# Mutational analysis of a nanobody designed against an Acetobacteraceae lysozyme

The target was a lysozyme from Acetobacteraceae.

Target sequence: MDTSHLAFALISHFEGCRLKPYRCPAGRWSIGYGATRLMDGSAVSQTTKPLTQSDADTLLRRNIATLNDQVAALTAGHALQPYQMAALISFSYNVGITGLKTSTLLRRLLMDDLQGAADEFLRWDKMHLADGSVMESPGLLRRREAERSMFLGQNARS

Starting nanobody, numbered sequentially along the chain: QVQLVESGGGLVQPGGSLRLSCVDSRSLLVLANANWYRQAPGKERELVAALSFFGGTNYADSVKGRFTISRDNAKNTVYLQMRDLKPEDTAVYYCNLELVFLEEEDPWGQGTQVTVSS

Predicted starting complex, target first:
């Protein structure tokens, strides 16, 4: 199994794909599978030109490759399976690499507490809205549950 | 909204070969066990071939050695290669994905007809 294919499948499932610029719930301009920056590094804006589906897929694969390197650096010294890496990449894509870097999740993983690390995914179910408020999101919780299942290599239905 | 589309069915003579394809438009295949089922007129649907997320295969006794299940994750496609076809293989063939990491309904295709007749 290939880490990048697994991460692509998981992220694309939960992010969906919009080929025109849109506002995410946090108020940021986004495009494709929730990207806030284009291939050239420029920020997405209201005037950003629509992507083709191929452009959106390419952008996501580039972002996954970047996150793979960043997650690998943060987890150096720990041999992770491709599905464990993919779960961490999906998580970091959504919450940001700094979110993972400073998380209790990463700390427990580095202590070889894999079950404890897996359970920490579930704590990341809050949405930070554009007006500054914070709310629980059942949609984010479903995503965290899928990421936890993949990290553990377990069927979500057992 | 997830849709599986089977193709490759048709009319074939005994001893012939067909390759069925099942295309997954939403890239869920890589997160799933893949299955082929068939249903002949007046019979219950039966599992023909399975390919697990972790790579194991399983076949109905009636097709072992003649049928091969495979996948191409880059194309989001599951295949059923059928060789040495027999009249008793005549059925509608359905593909199905058993989602492993997602708590959502397992998608099914609408089926493709295979008819083995002289």
């Amino acid at each position: 199994m290939d880490t990048s294919h697994l991460a692509f499948a998981l992220i694309s499932h939960f992010e969906g794909c919009r080929l025109k610029p849109y506002r995410c719930p946090a108020g940021r301009w986004s495009i494709g599978y929730g990207a806030t920056r284009l291939m050239d590094g420029s920020a997405v804006s209201q005037t950003t030109k629509p992507l083709t589906q191929s452009d959106a897929d390419t952008l996501l694969r580039r972002n996954i490759a970047t996150l793979n390197d960043q997650v690998a650096a943060l987890t150096a010294g720990h041999a992770l399976q491709p599905y464990q890496m993919a779960a961490l990449i999906s998580f970091s894509y959504n919450v940001g690499i700094t979110g993972l870097k400073t998380s209790t999740l990463l700390r427990r993983l580095l202590m070889d507490d894999l079950q404890g690390a897996a359970d920490e995914f579930l704590r990341w179910d809050k949405m930070h809205l554009a007006d500054g408020s914070v709310m629980e999101s059942p949609g984010l919780l479903r995503r965290r549950e899928a990421e936890r299942s993949m990290f553990l290599g377990q069927n979500a239905r057992s | 909204q997830v849709q599986l589309v089977e193709s490759g069915g048709g009319l074939v003579q005994p001893g012939g070969s067909l390759r069925l394809s099942c295309v997954d438009s939403r890239s869920l295949l890589v997160l799933a066990n893949a299955n082929w089922y068939r249903q002949a007129p007046g019979k219950e649907r039966e599992l023909v071939a399975a390919l697990s997320f972790f790579g194991g295969t399983n076949y109905a006794d009636s097709v072992k050695g003649r049928f091969t299940i495979s996948r191409d994750n880059a194309k989001n496609t599951v295949y059923l290669q059928m060789r040495d076809l027999k009249p008793e293989d005549t059925a509608v063939y359905y593909c199905n994905l058993e989602l492993v990491f997602l708590e959502e309904e397992d998608p099914w295709g609408q089926g493709t007809q295979v008819t083995v007749s002289s």

Every structure and binding outcome described here was predicted by computation, not measured.

## 1. D106Y

In the starting nanobody, CDR3 residue D106 formed a salt bridge with target R157. D106Y improved predicted binding and became the running best. Y106 had no stable target contact, so the contacts did not explain the gain.

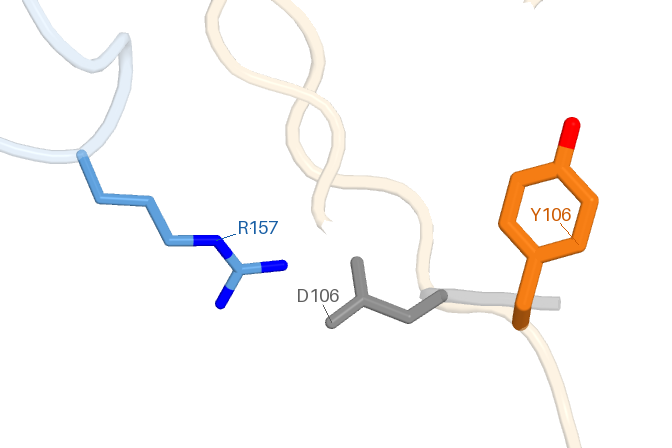
D106Y beside target R157, with the old side chain in gray, the new in orange and target residues in blue. In every panel, a dashed line is a polar contact in that particular model; only those that persist from model to model count as bonds in the text.

## 2. L31I+F53L

L31 in CDR1 lay against target A9, and F53 in CDR2 against target M1, L6 and Y83. The mutant was predicted to be deleterious and was dropped. I31 still met A9, but L53 only grazed Y83, suggesting that leucine was too small to cover this largely nonpolar patch, although neither mutation was tested alone.

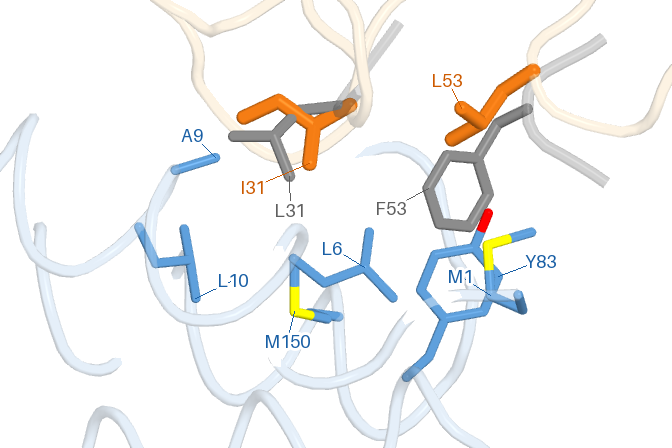
L31I+F53L with target M1, L6, A9 and Y83.

## 3. L28W+V30T

Within CDR1, L28 contacted target H13, and V30 contacted target H5 and L6. Predicted binding was greatly reduced, and the mutant could not be placed reliably. Tryptophan's bulk or threonine's polarity may have spoiled the fit against this helix.

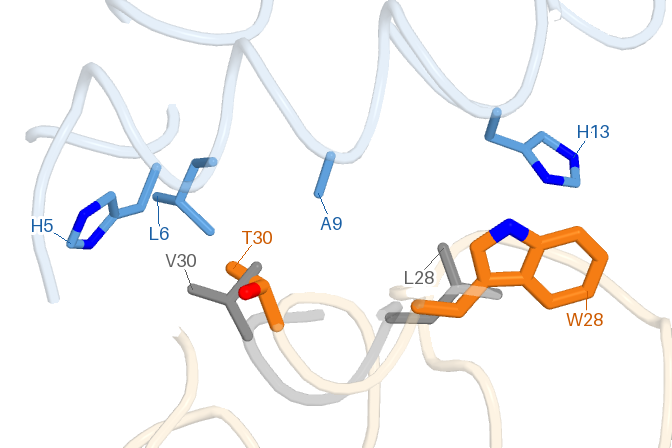
L28W+V30T with target H5, L6, A9 and H13.

## 4. F101D+E104N

In CDR3, F101 rested on target S149, M150, G153 and Q154, while E104 hydrogen-bonded to target H13. The pair was predicted to be very harmful. No dependable binding mode emerged, possibly because a carboxylate replaced a packed aromatic ring, or because the shorter asparagine could not reach H13.

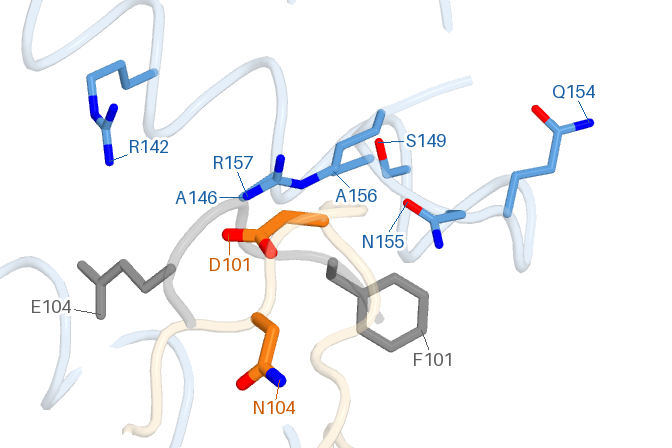
F101D+E104N overlaid on the earlier design's pose, near target S149, Q154 and R157.

## 5. V100F+E103R

CDR3 residue V100 shared a main-chain hydrogen bond with target A156, and E103 met target R157 through packing and a backbone hydrogen bond. Predicted binding was improved, and both mutations entered the running best.

F100 kept the main-chain bond and added packing against target Q154 and N155, while R103 hydrogen-bonded to the A156 backbone. Binder L31 also reached target L10, and binder L99 and E104 gained backbone hydrogen bonds to target R157. Fuller coverage of the target's C-terminal loop probably helped, though neither mutation could be credited separately.

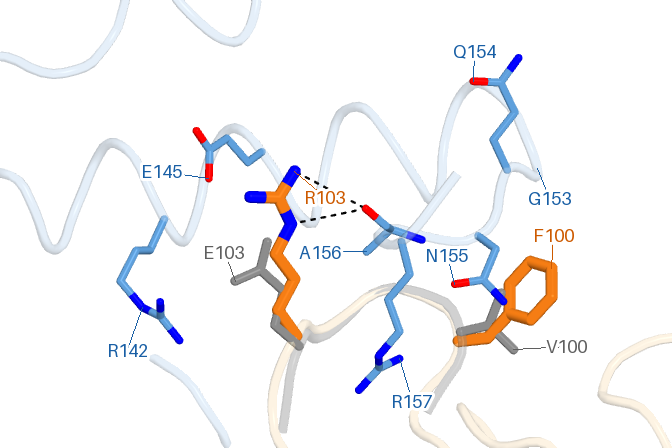
V100F+E103R with target Q154, N155, A156 and R157.

## 6. L28Q+V30M+F101M

Binder L28 touched target H13, V30 touched target H5 and L6, and F101 covered the patch around target M150. Together, the mutations sharply reduced predicted binding and left the nanobody's placement uncertain. Added polarity at 28 or flexible methionines at 30 and 101 could have loosened the packing.

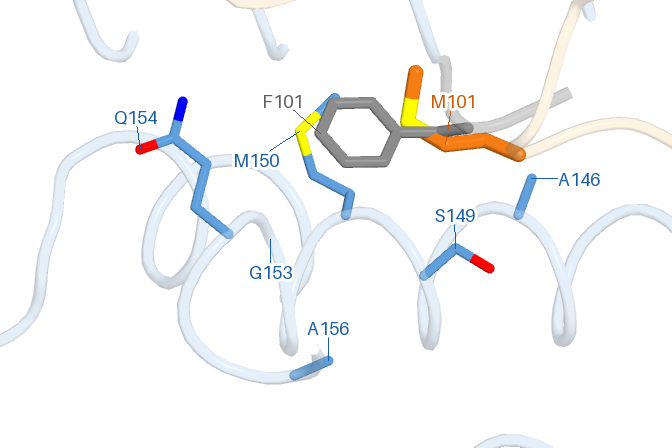
F101M with target S149, M150, G153 and Q154.

## 7. R26F+L28K

CDR1 residue R26 only brushed target H13, against which L28 packed. This mutant was predicted to be strongly deleterious. F26 made no lasting contact and K28 still met H13, but the nanobody shifted, separating V30 from target H5 and L31 from target L10. New contacts, including a hydrogen bond from binder N33 to target N155, evidently did not compensate. A charge at the previously hydrophobic position 28 was a plausible cause.

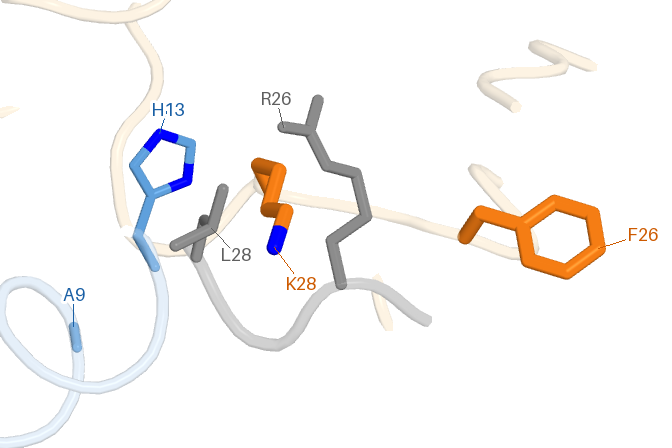
R26F+L28K with target A9 and H13.

## 8. R26K+F101Y

Binder R26 lay marginally against target H13, and F101 sat on target S149, M150, G153 and Q154. Predicted binding was greatly reduced. In an altered pose, K26 had no stable partner, while Y101 hydrogen-bonded to target H13 and contacted target F14 and A146. Binder L28 lost its H13 contact. The added hydroxyl may have favored a different site for the ring and displaced the other loops.

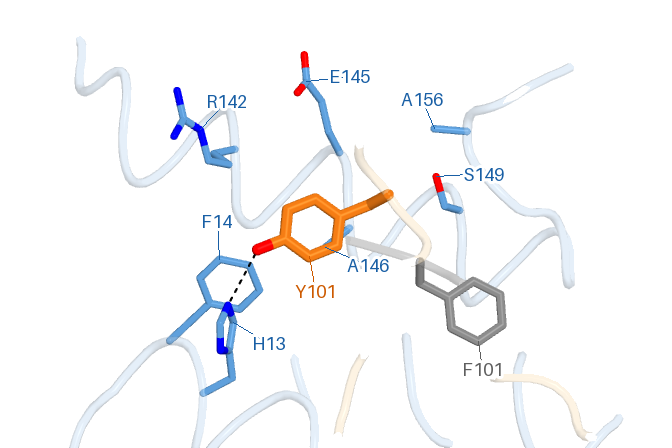
F101Y with target H13, F14 and A146.

## 9. A34L+L99W+Y106D

Neither A34 in CDR1 nor Y106 in CDR3 consistently touched the target, whereas L99 in CDR3 made a backbone hydrogen bond to target R157. The combination was predicted to be beneficial and became the running best.

The restored D106 regained its salt bridge with R157, W99 lightly touched target N155 and R157, and L34 made no stable contact. Binder F101 lost target G153 and Q154. The salt bridge may have helped here, but removing it had been favorable in mutant 1, so the source of the gain remained unresolved.

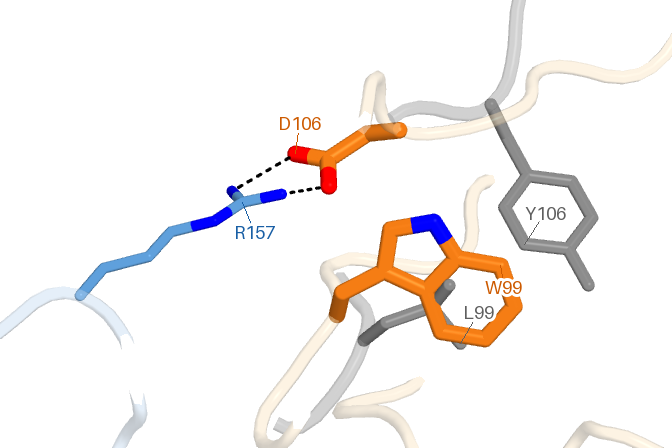
L99W+Y106D with target R157.

## 10. R103T

Binder R103 leaned on target A156 and hydrogen-bonded to its backbone. This single mutation was predicted to be highly deleterious, yielding no credible complex. Since both glutamate and arginine had been accommodated here, threonine's shorter reach or β-branching probably mattered more than the loss of charge.

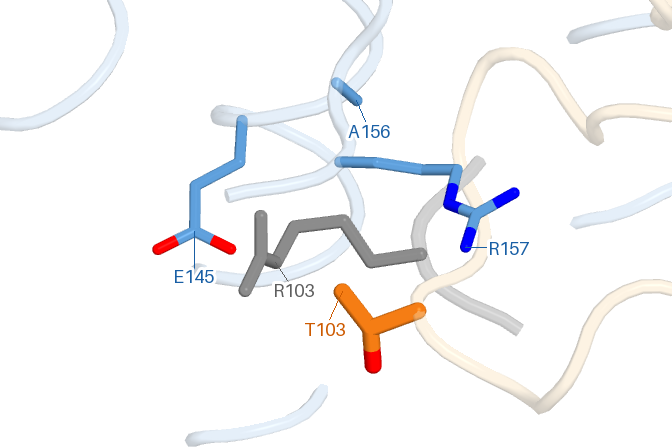
R103T with target E145, A156 and R157.

## 11. R103E+E104L+D106K

Binder R103 hydrogen-bonded to target A156, E104 to target H13 and R157, and D106 paired with the charge of R157. Predicted binding was severely reduced, with no well-defined pose. K106 may have repelled R157, and leucine could not supply a side-chain hydrogen bond at 104. Glutamate at 103, present in earlier designs, seemed a less likely cause.

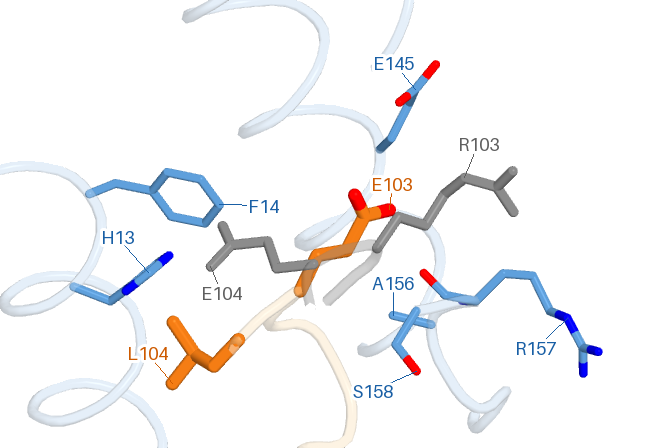
R103E+E104L with target H13, A156 and R157.

## 12. F100D

Binder F100 lay along target Q154 and N155, its main chain bonded to that of target A156. Aspartate was predicted to be very harmful, and no reliable arrangement was found. Although the hydrogen bond used only backbone atoms, it may have needed shelter from a nonpolar side chain such as valine or phenylalanine.

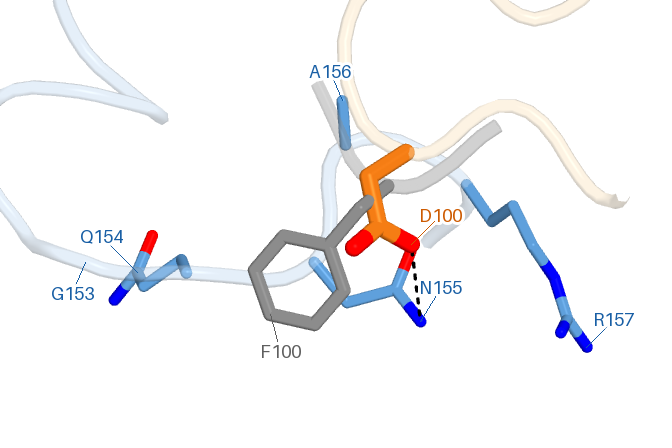
F100D with target Q154, N155 and A156.

## 13. L102T

CDR3 residue L102 nestled against target H13 and F14. Threonine greatly reduced predicted binding. T102 only skimmed target F14, A156 and R157, and packing was lost between binder V30 and target H5 and between binder R103 and target A156. The rings of H13 and F14 apparently needed a larger, more hydrophobic partner.

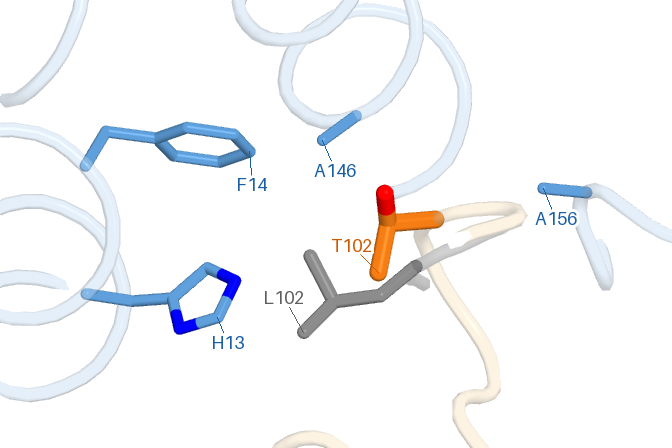
L102T with target H13, F14 and A156.

## 14. R26M

Binder R26 made glancing contact with target S12 and H13. Predicted binding was essentially unchanged, and the running best kept arginine. M26 had no persistent contact. This tolerance suggested that L28K and F101Y, more than the changes at 26, lay behind the losses in mutants 7 and 8.

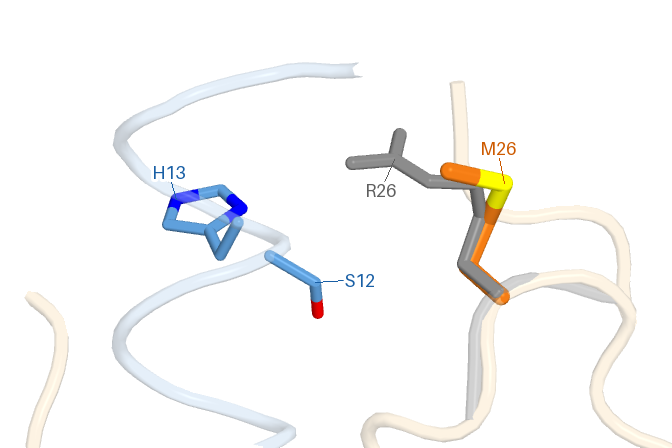
R26M with target S12 and H13.

## 15. W99D

Binder W99 touched target N155 and R157 only lightly. The mutation was predicted to be strongly deleterious. D99 found no stable partner, and the nanobody moved: F100 gained target A146 and S149, while L28 lost target A9 and H13. Direct contacts at 99 did not explain so large an effect; a hydrophobic residue there may have supported the shape of CDR3.

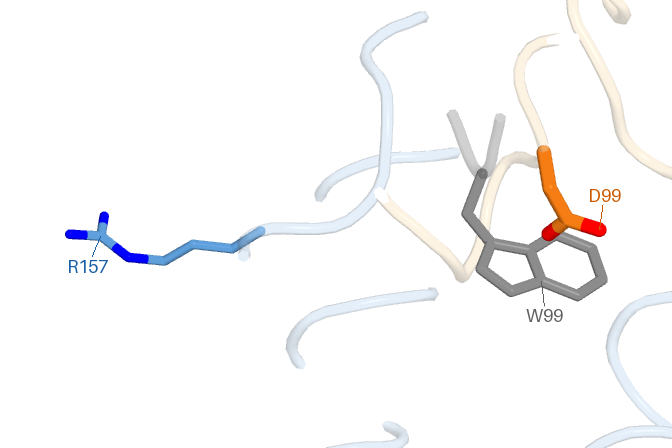
W99D with target R157.

## 16. F101W

In the running best, F101 contacted target S149 and M150. Predicted binding was reduced by the mutation. W101 retained these contacts and added target G153, but binder F54 lost G153 and binder L31 lost target L10. The larger ring may have gained its contact at the expense of neighboring loops.

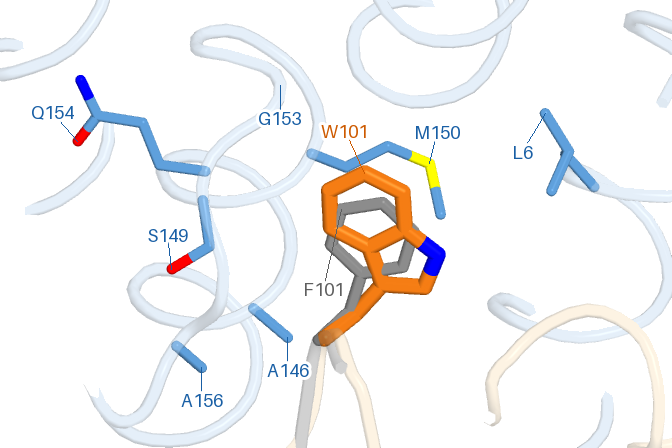
F101W with target S149, M150 and G153.

## 17. V30F+F100N

Binder V30 fitted against target M1, H5 and L6, while F100 engaged target Q154, N155 and A156. A large reduction in predicted binding followed, and the complex could not be modelled with confidence. Crowding at 30 or lost nonpolar packing at 100 could have been responsible, the latter in keeping with F100D.

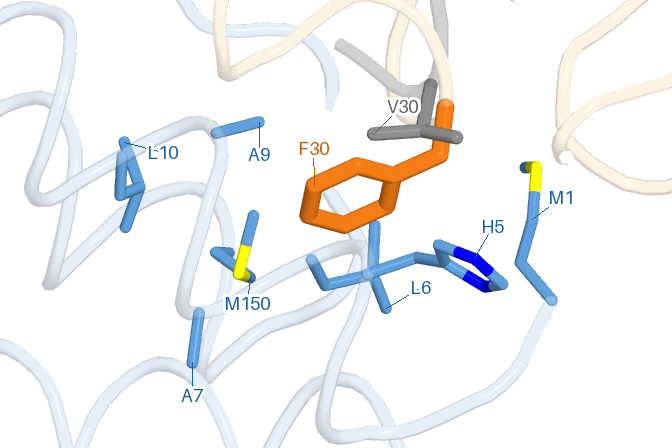
V30F overlaid on the earlier design's pose, near target M1, H5 and L6.

## 18. V30Y+F101W

Binder V30 touched target M1, H5 and L6, and F101 touched target S149 and M150. The pair was predicted to be harmful and was not kept. Y30 held H5 and L6 but not M1, W101 added target G153, and binder F54 exchanged G153 for M1. Because F101W alone had been unfavorable, the effect of V30Y was unclear, beyond its failure to rescue that mutation.

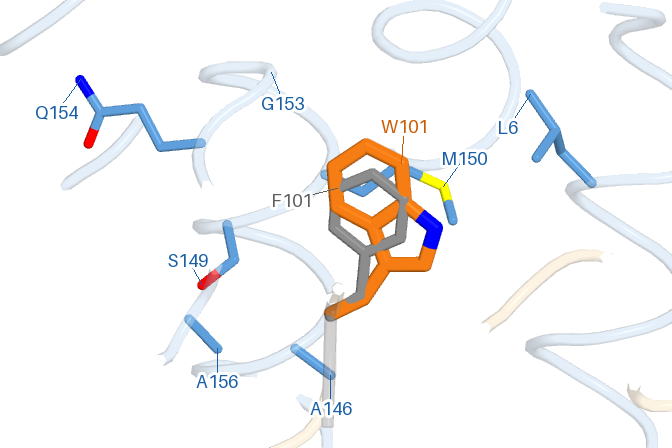
F101W in the double mutant, with target S149, M150 and G153.

## Final design and target preferences

The best design was mutant 9, which differed from the start by A34L+L99W+V100F+E103R. Its predicted binding was greatly improved over the starting nanobody, and its interface was modelled confidently.

Final sequence: QVQLVESGGGLVQPGGSLRLSCVDSRSLLVLANLNWYRQAPGKERELVAALSFFGGTNYADSVKGRFTISRDNAKNTVYLQMRDLKPEDTAVYYCNLEWFFLREEDPWGQGTQVTVSS

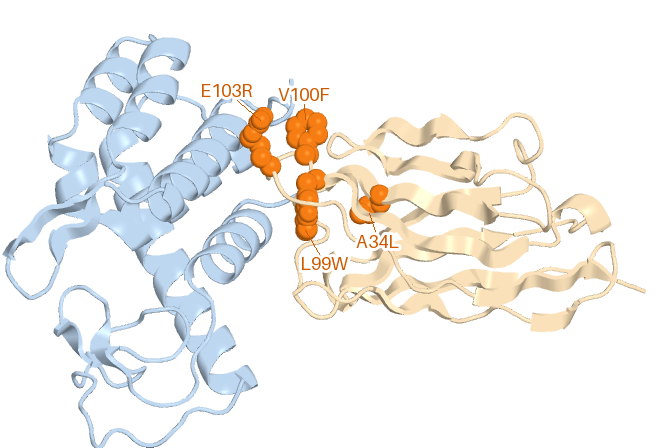
The final complex, with the target in pale blue, the nanobody in pale orange and side chains differing from the start as orange spheres.

The predictions favored hydrophobic coverage of the target's N-terminal region, from M1 to F14, by aliphatic binder residues L28, V30, L31 and L102 and aromatic F53. At the target's other end, they favored binder F101 on S149 and M150, binder F54 on G153, and binder F100 along Q154 and N155 with a main-chain bond to A156. Long or charged CDR3 side chains completed the interface: R103 at target A156, E104 at target H13 and R157, and D106 in a salt bridge with R157, although that bridge was dispensable in the starting design.

Predicted binding was reduced by aspartate at binder position 99 or 100, threonine at 102 or 103, and tryptophan at 101. Every other replacement of F101, and every replacement of L28, V30 or E104, was also disfavored, though only in combined mutants. Peripheral position 26 tolerated methionine, but position 99 showed that sparse target contact did not always make a residue safe to change.